A nanobody against a cation efflux protein cytoplasmic domain

The surface covered by the nanobody combined a helical patch, an exposed strand and nearby loops. It belonged to a cation efflux protein cytoplasmic domain-containing protein from the PVC group.

Target sequence: MKPIDFVGAWQFTLKHFLQSFLEVAFPVIAAVIDWKVPPVSLDKELQEILPDAQPDPERFDKLIRFRLISGLDACLWIHFEFSNQPDPDLEDRLNDRCQRFFDRFGVGVTHVTVLAGEK

Starting binder: QVQLVESGGGSVQAGGSLRLSCAASGYTFGIVLTAWFRQAPGKGDERVAVILIRSGSTNYADSVKGRFTISQDNAKNTVYLQMNSLKPEDTALYYCASLSPISPYRFRLNWGQGTQVTVSS

Folding the sequences together gives this model.
Amino acid sequence: MKPIDFVGAWQFTLKHFLQSFLEVAFPVIAAVIDWKVPPVSLDKELQEILPDAQPDPERFDKLIRFRLISGLDACLWIHFEFSNQPDPDLEDRLNDRCQRFFDRFGVGVTHVTVLAGEK
Amino acid sequence: QVQLVESGGGSVQAGGSLRLSCAASGYTFGIVLTAWFRQAPGKGDERVAVILIRSGSTNYADSVKGRFTISQDNAKNTVYLQMNSLKPEDTALYYCASLSPISPYRFRLNWGQGTQVTVSS
Repeated sequence: MKPIDFVGAWQFTLKHFLQSFLEVAFPVIAAVIDWKVPPVSLDKELQEILPDAQPDPERFDKLIRFRLISGLDACLWIHFEFSNQPDPDLEDRLNDRCQRFFDRFGVGVTHVTVLAGEK
Repeated sequence: QVQLVESGGGSVQAGGSLRLSCAASGYTFGIVLTAWFRQAPGKGDERVAVILIRSGSTNYADSVKGRFTISQDNAKNTVYLQMNSLKPEDTALYYCASLSPISPYRFRLNWGQGTQVTVSS
């Protein structure tokens, strides 16, 4: 296998490029984020929603809260997964997790998935 | 699907230069970014450089700043890594990875087979 710690390398990449990534990938959303307010990682809250989640060298989840220029908050759920195979249930599982987060914390969540596959 | 092929690796003396190429083929429309990574024995993957394709914005690992330059030729769907002032610690398998959309809110991270760079004292 060529990648040894691909998840870790990708986490590092996202950490350093979050604003630029969102401006390219989701320009309409990025335009309404108030970048003067530092984004907040919701690692503890994520753990409460995903108690069955285990450390996994081939996937991670990251949940980030942003302040919008409106003064409201919004959350982005980033799911990274090393997989060649389509998972037809992945979208439904992520939607269910976002709904559980909303039910518990009252903040809306949008999810994004990054798939890393072998050739 | 996007396929990436690296080239330009080889052996060079310390202080020398190499230019790596990352040629993309397949459905290359919409590639968001391309990054160079390297893998040295006993170390994990290190992100060396990244370029955002649309804006041209770049970022470098501290260990290569001032020596390496990432660039693109969009007409050829190719991203380059110019490596100058090479050191023995730059010895690694270099591979590129690209991020491309597959649907709304879904992206694929693709990578190539890599090209070996060996820097001798």

Every structure and binding outcome here was computed rather than measured. Numbering runs sequentially along each chain, without an antibody scheme, and all mutations were in the binder.

Initially, the binder's third hypervariable loop, CDR3, lay along the strand, where its Tyr105, Phe107 and Leu109 made backbone hydrogen bonds to target Thr113 and Leu115. CDR1 and CDR2 met the helical patch.

With p.Arg108Lys and p.Leu109His, the binder was predicted to hold the target far less firmly. Leu109 had nestled against target Phe6, Trp10, Phe80 and Ala116, hydrophobic surroundings that may suit histidine poorly. The variant could not be placed reliably, and the starting sequence remained the working design.

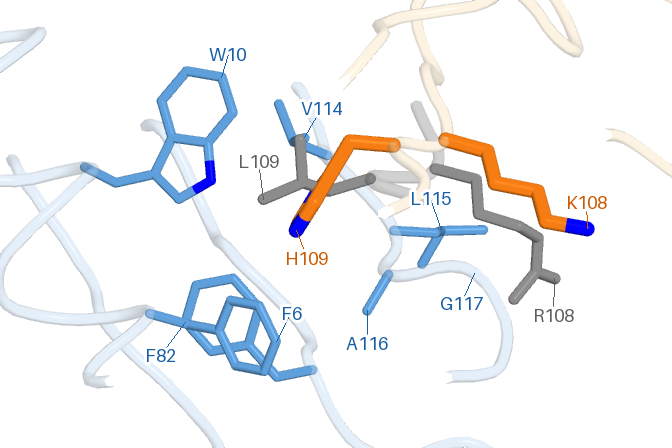
Mutations p.Leu109His and p.Arg108Lys near target Phe6, Trp10 and Leu115, with old side chains gray, new ones orange and target residues blue. Each close-up shows one of several predicted models, with close polar atoms joined by dashes; a bond that most other predictions lack is treated as absent in the text.

The variant with p.Gly30Ser, p.Tyr105His and p.Arg106Leu was modelled as an improved binder and became the working design. His105 kept the backbone bond to target Thr113 and added a hydrogen bond to the backbone of target His111. Leu106 rested on target Thr113 and Leu115, which arginine had only grazed. Either could have helped, whereas Ser30 made no lasting contact.

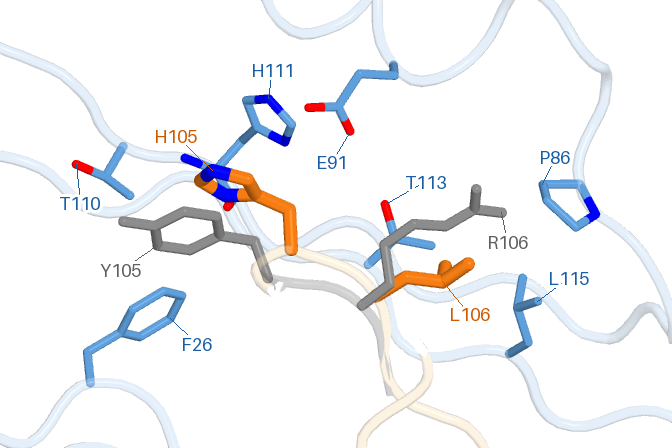
Mutations p.Tyr105His and p.Arg106Leu near target His111, Thr113 and Leu115.

In round three, p.Arg54Trp and p.Leu106Asn greatly weakened predicted binding. No dependable pose emerged. Arg54 had lacked steady contacts, so the likelier cause was losing leucine's nonpolar fit against target Thr113 and Leu115.

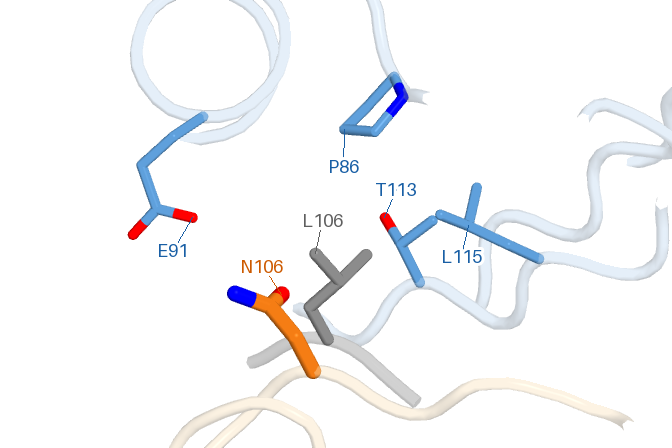
Mutation p.Leu106Asn laid onto the earlier pose, beside target Thr113 and Leu115.

Next came p.Ile102Trp, p.Leu109Met and p.Asn110Asp, and the computed outcome was essentially no change. Trp102 reached target Pro86 and Leu115, while Asp110 stayed uninvolved. Met109 preserved contact with target Trp10 and Ala116, suggesting that another flexible hydrophobic residue could replace leucine. The mutations were not kept.

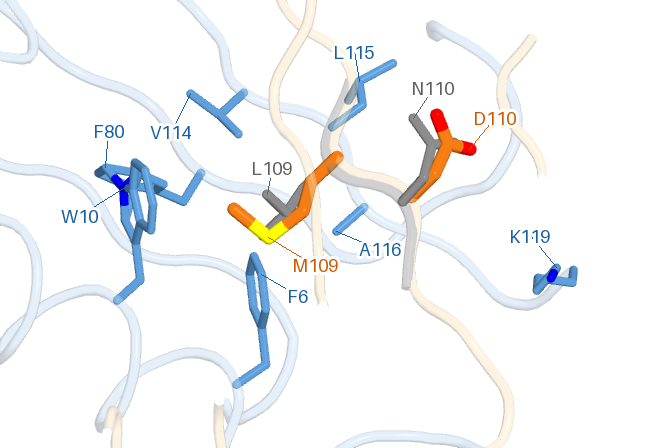
Mutations p.Leu109Met and p.Asn110Asp near target Trp10, Leu115 and Ala116.

Together, p.Asn59Phe and p.Leu99Lys were expected to impair binding severely. Asn59 had touched target Phe17, and Leu99 had lain against target Trp10 and Phe21. Burying a charge among those rings was plausibly costly, though there was no trustworthy pose to confirm it.

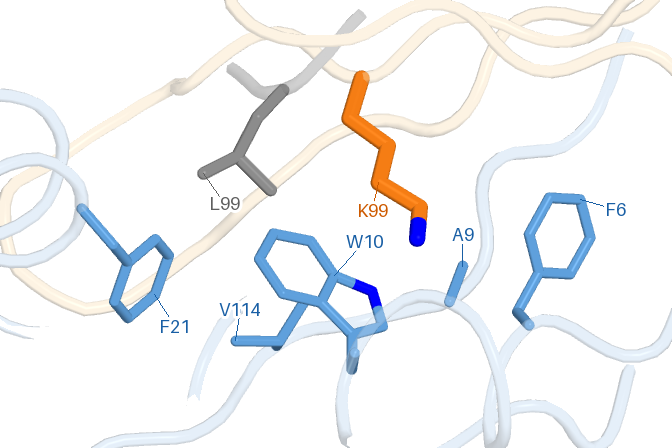
Mutation p.Leu99Lys near target Trp10 and Phe21.

With p.Leu33Val and p.Arg108Ala, the modelled binder held the target less firmly. Arg108 had been bonding to the backbone of target Asn84 since round two, which alanine's methyl group could not do. The shorter Val33 also lost a glancing contact with target Trp10.

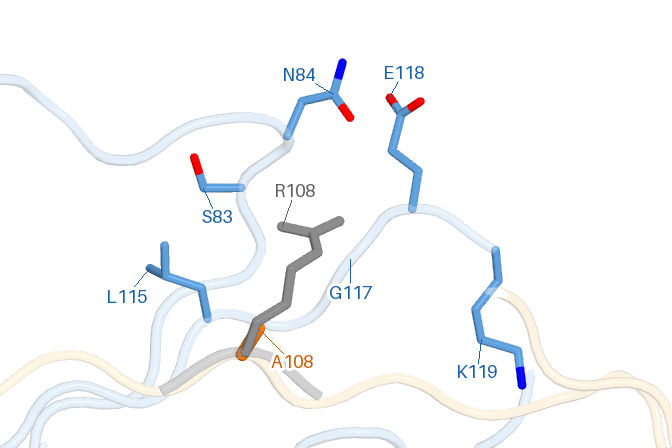
Mutation p.Arg108Ala near target Asn84 and Leu115.

The variant carrying p.Pro101Arg and p.Arg108Tyr behaved as a better binder in the predictions, and both mutations were carried forward. Where proline had made no steady contact, Arg101 hydrogen-bonded to the backbone of target Val24 and Ala25, at a helix end where free carbonyls typically welcome such donors. Tyr108 bonded to target Asn84 and Gly117 and lay against target Leu115 and Ala116.

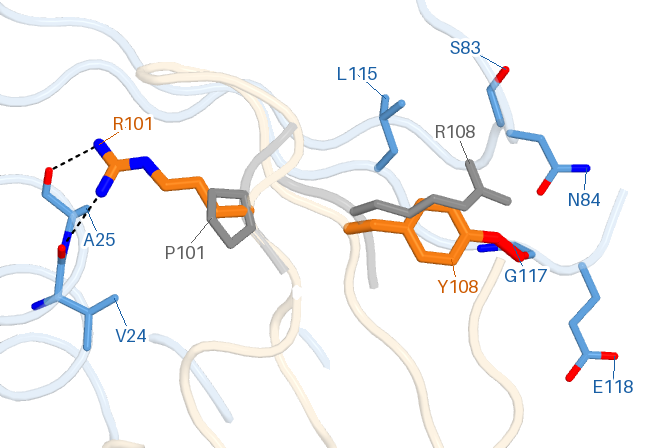
Mutations p.Arg108Tyr and p.Pro101Arg near target Val24, Ala25, Asn84 and Gly117.

In round eight, p.Leu99Gln and p.His105Tyr sharply weakened predicted binding. The complex could not be modelled with confidence. Gln99 put a polar amide where leucine had met target Phe21, and Tyr105 restored a residue that had earlier lacked histidine's bond to target His111. Either might have been responsible.

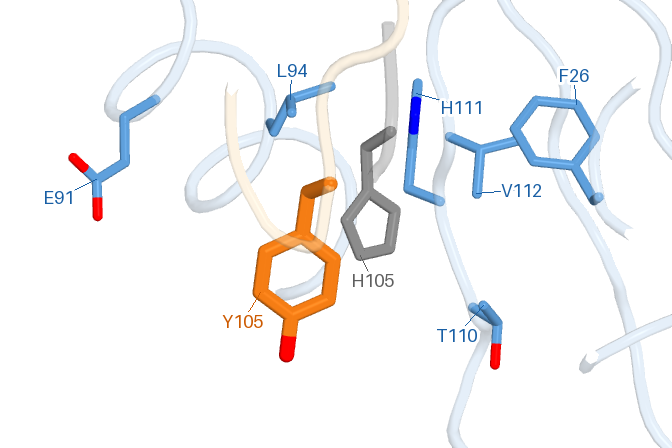
Mutation p.His105Tyr near target Phe26, His111 and Val112.

The binder then received p.Val50Ile, p.Leu99Val, p.Leu106Val and p.Leu109Asn, and the computed outcome was a steep decline. Ile50 lost target Phe17, Val99 traded target Phe21 for Trp10, and Val106 lost target Thr113. Asn109 gained a hydrogen bond to target Trp10, apparently too little to offset the thinner packing.

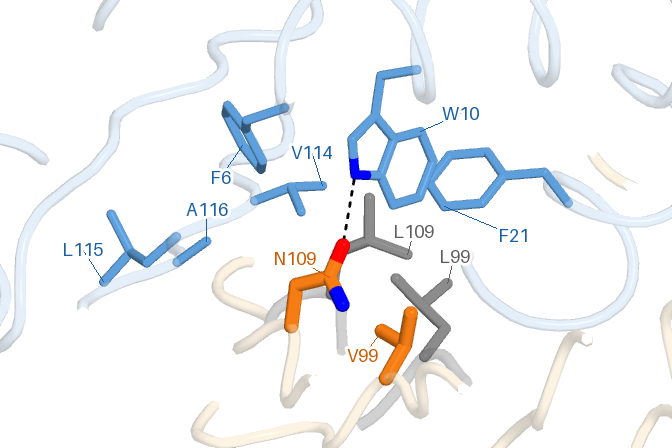
Mutations p.Leu109Asn and p.Leu99Val near target Trp10, Phe21 and Ala116.

The combination of p.Ala35Phe, p.Pro104Val, p.His105Tyr and p.Phe107Met was expected to impair binding greatly. The backbone pairing survived, but the binder shifted, position 105 lost its bond to target His111, and Leu109 left target Trp10. Phe35 and Val104 only brushed the surface. No single mutation could be blamed.

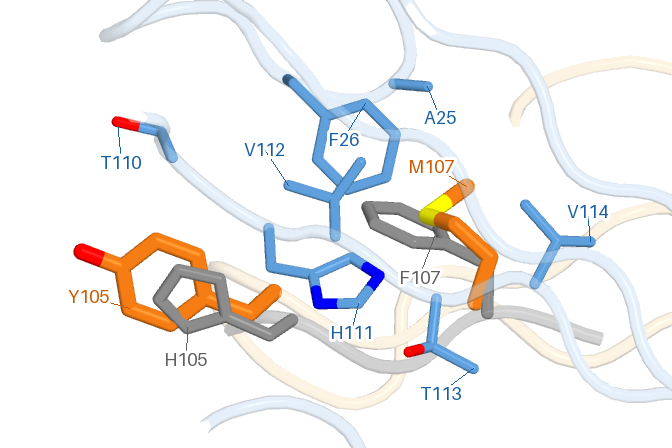
Mutations p.Phe107Met and p.His105Tyr near target Ala25, Phe26 and His111.

With p.Phe29Ser, p.Val32Gly, p.Val50Asn and p.Arg54Tyr, the binder was predicted to hold the target more firmly, and it became the working design. Position 50 exchanged packing against target Phe17 for a hydrogen bond to target Ser20. Gly32 largely released target Val24, perhaps making room for Leu33, which settled onto target Phe17 and Val24. Ser29 and Tyr54 had no consistent partners.

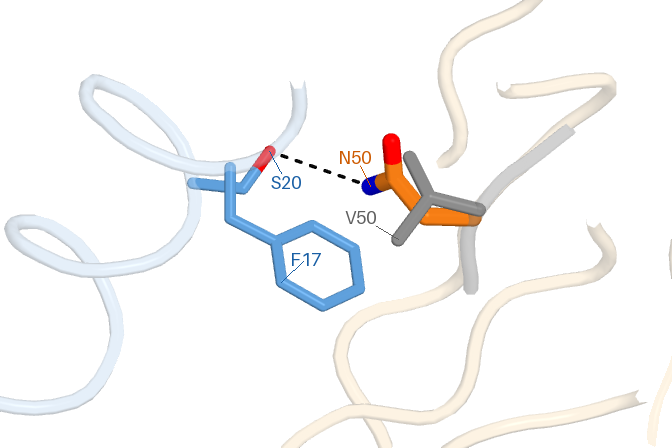
Mutation p.Val50Asn near target Phe17 and Ser20.

The variant with p.Arg101Tyr and p.Tyr108Ile was modelled as a badly compromised binder. Tyr101 lost arginine's bonds to target Val24 and Ala25, probably the larger cost. Tyr108 had by then been resting only on target Leu115, which isoleucine scarcely reached.

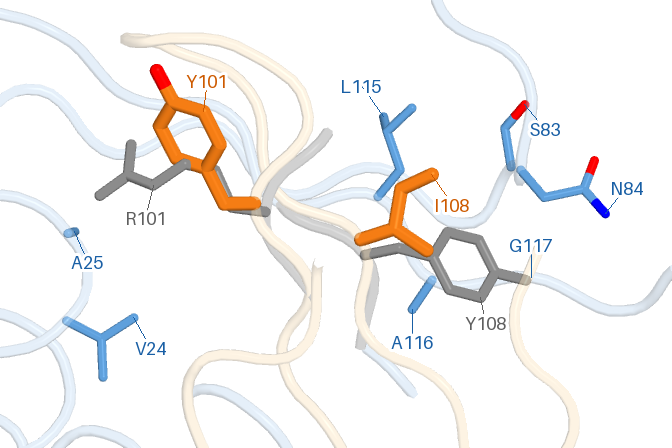
Mutations p.Tyr108Ile and p.Arg101Tyr near target Val24, Ala25 and Leu115.

In round thirteen, p.Leu99Pro, p.Phe107Arg and p.Leu109Val weakened predicted binding drastically. Without a credible pose, the reasons were uncertain. Arginine brought charge where Phe107 had met the nonpolar target residues Val24, Ala25 and Val112, and proline may have distorted the base of CDR3.

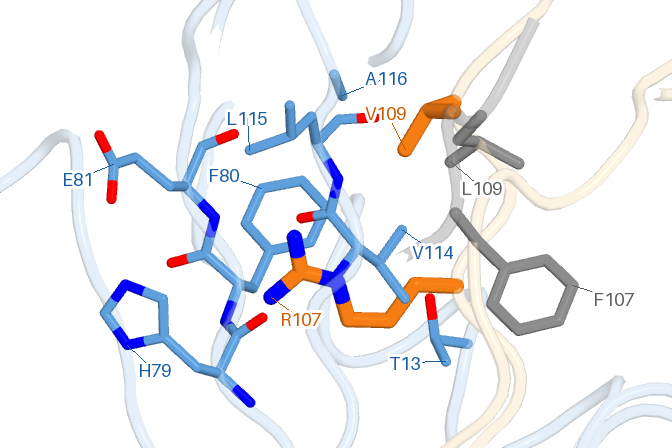
Mutations p.Phe107Arg and p.Leu109Val laid onto the earlier pose, beside target Phe80, Val114 and Leu115.

The next changes were p.Asn50Val, p.Arg101Tyr, p.His105Asn and p.Leu106Arg, and computed binding fell steeply. Val50 regained target Phe17 but gave up the bond to target Ser20, Tyr101 again missed the helix end, and Arg106 lost leucine's packing. Asn105 retained the bond to target His111, making it a less likely culprit.

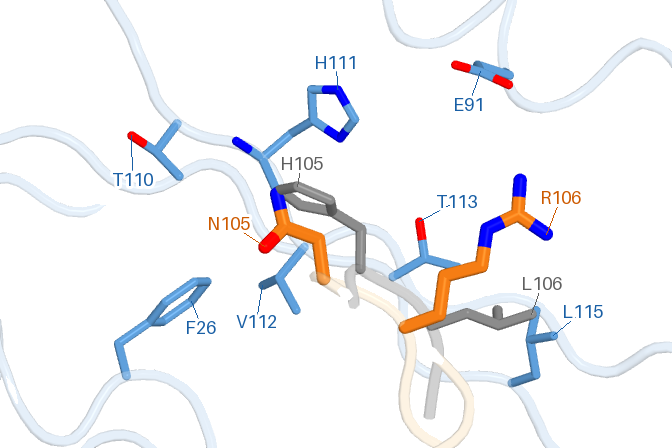
Mutations p.His105Asn and p.Leu106Arg near target Glu91, His111 and Thr113.

Together, p.Leu106Ile and p.Tyr108Arg were expected to make little difference to binding, and were not kept. Ile106 stayed on target Leu115 and reached target Pro86, while Arg108 bonded to the backbone of target Ser83 and Asn84. The new contacts seemed to balance those lost.

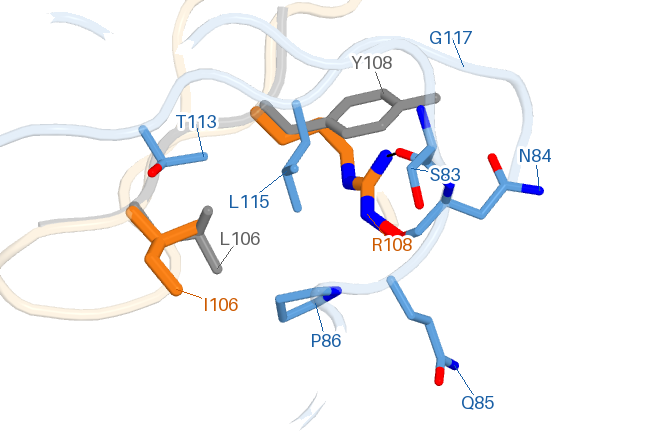
Mutations p.Tyr108Arg and p.Leu106Ile near target Ser83, Asn84, Pro86 and Leu115.

With p.Ala97Phe, p.Tyr108His and p.Leu109Val, the modelled binder held the target less firmly. His108 still met target Leu115, Val109 kept its backbone bond and added packing, and Phe97 skimmed target Trp10 and Thr13. These contacts did not explain the decline.

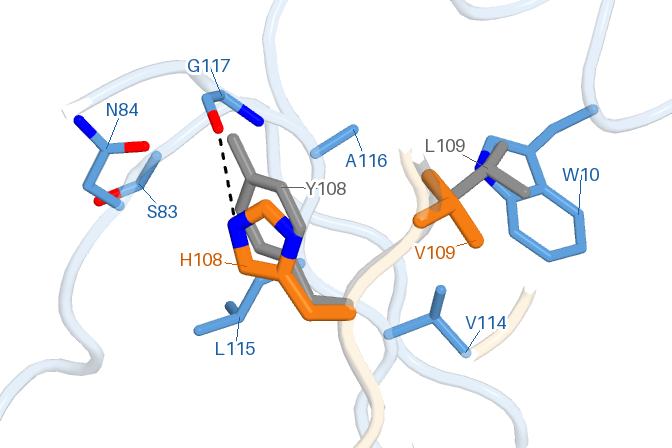
Mutations p.Leu109Val and p.Tyr108His near target Trp10, Leu115 and Ala116.

The variant bearing p.Gly32Asn, p.Leu33Phe and p.Tyr108Leu behaved as a far poorer binder in the predictions. Leu108 maintained contact with target Leu115, and Asn32 met target Val24. However, Phe33 lost leucine's seat on target Phe17, Ser20 and Val24, and Asn50 lost its hydrogen bond, suggesting that extra bulk in CDR1 disturbed the fit along the helix.

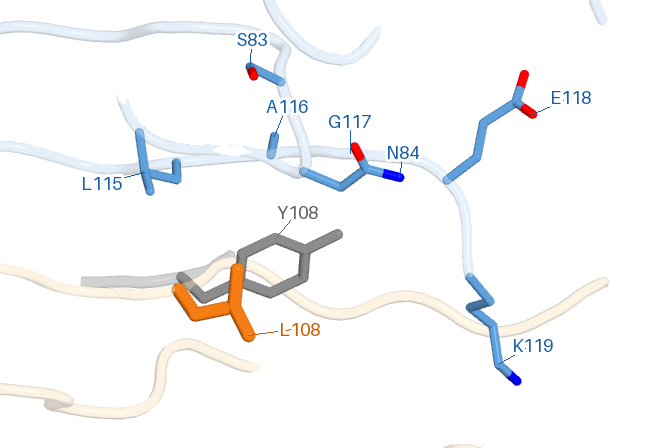
Mutation p.Tyr108Leu near target Asn84, Leu115 and Gly117.

The best design overall came from round eleven: QVQLVESGGGSVQAGGSLRLSCAASGYTSSIGLTAWFRQAPGKGDERVANILIYSGSTNYADSVKGRFTISQDNAKNTVYLQMNSLKPEDTALYYCASLSRISPHLFYLNWGQGTQVTVSS

It carried p.Phe29Ser, p.Gly30Ser, p.Val32Gly, p.Val50Asn, p.Arg54Tyr, p.Pro101Arg, p.Tyr105His, p.Arg106Leu and p.Arg108Tyr. Its predicted binding was far better than at the start, although the interface was modelled with only moderate confidence.

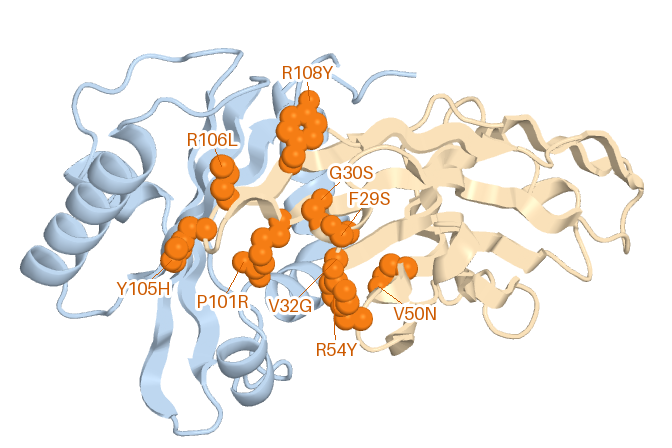
The final complex, with the target pale blue, the binder pale orange and side chains differing from the start as orange spheres.

Because mutations always came in groups, the preferences of individual positions remained inferences. Along the target strand, the predictions favored backbone pairing through binder positions 105, 107 and 109. The preferred side chains were a compact hydrogen-bonding histidine at 105, leucine or isoleucine at 106, phenylalanine at 107, tyrosine or arginine at 108, and leucine or methionine at 109.

Against the helical patch, they favored Leu99 on target Phe21, Arg101 reaching the target backbone, Asn50 bonding to target Ser20, and Leu33 and Leu52 covering target Val24, with a small residue at binder position 32. They argued against polar or charged side chains at binder positions 99, 106, 107 and 109, shortening those leucines to valine, replacing Arg101 or His105 with tyrosine, and adding bulk at positions 32 and 33.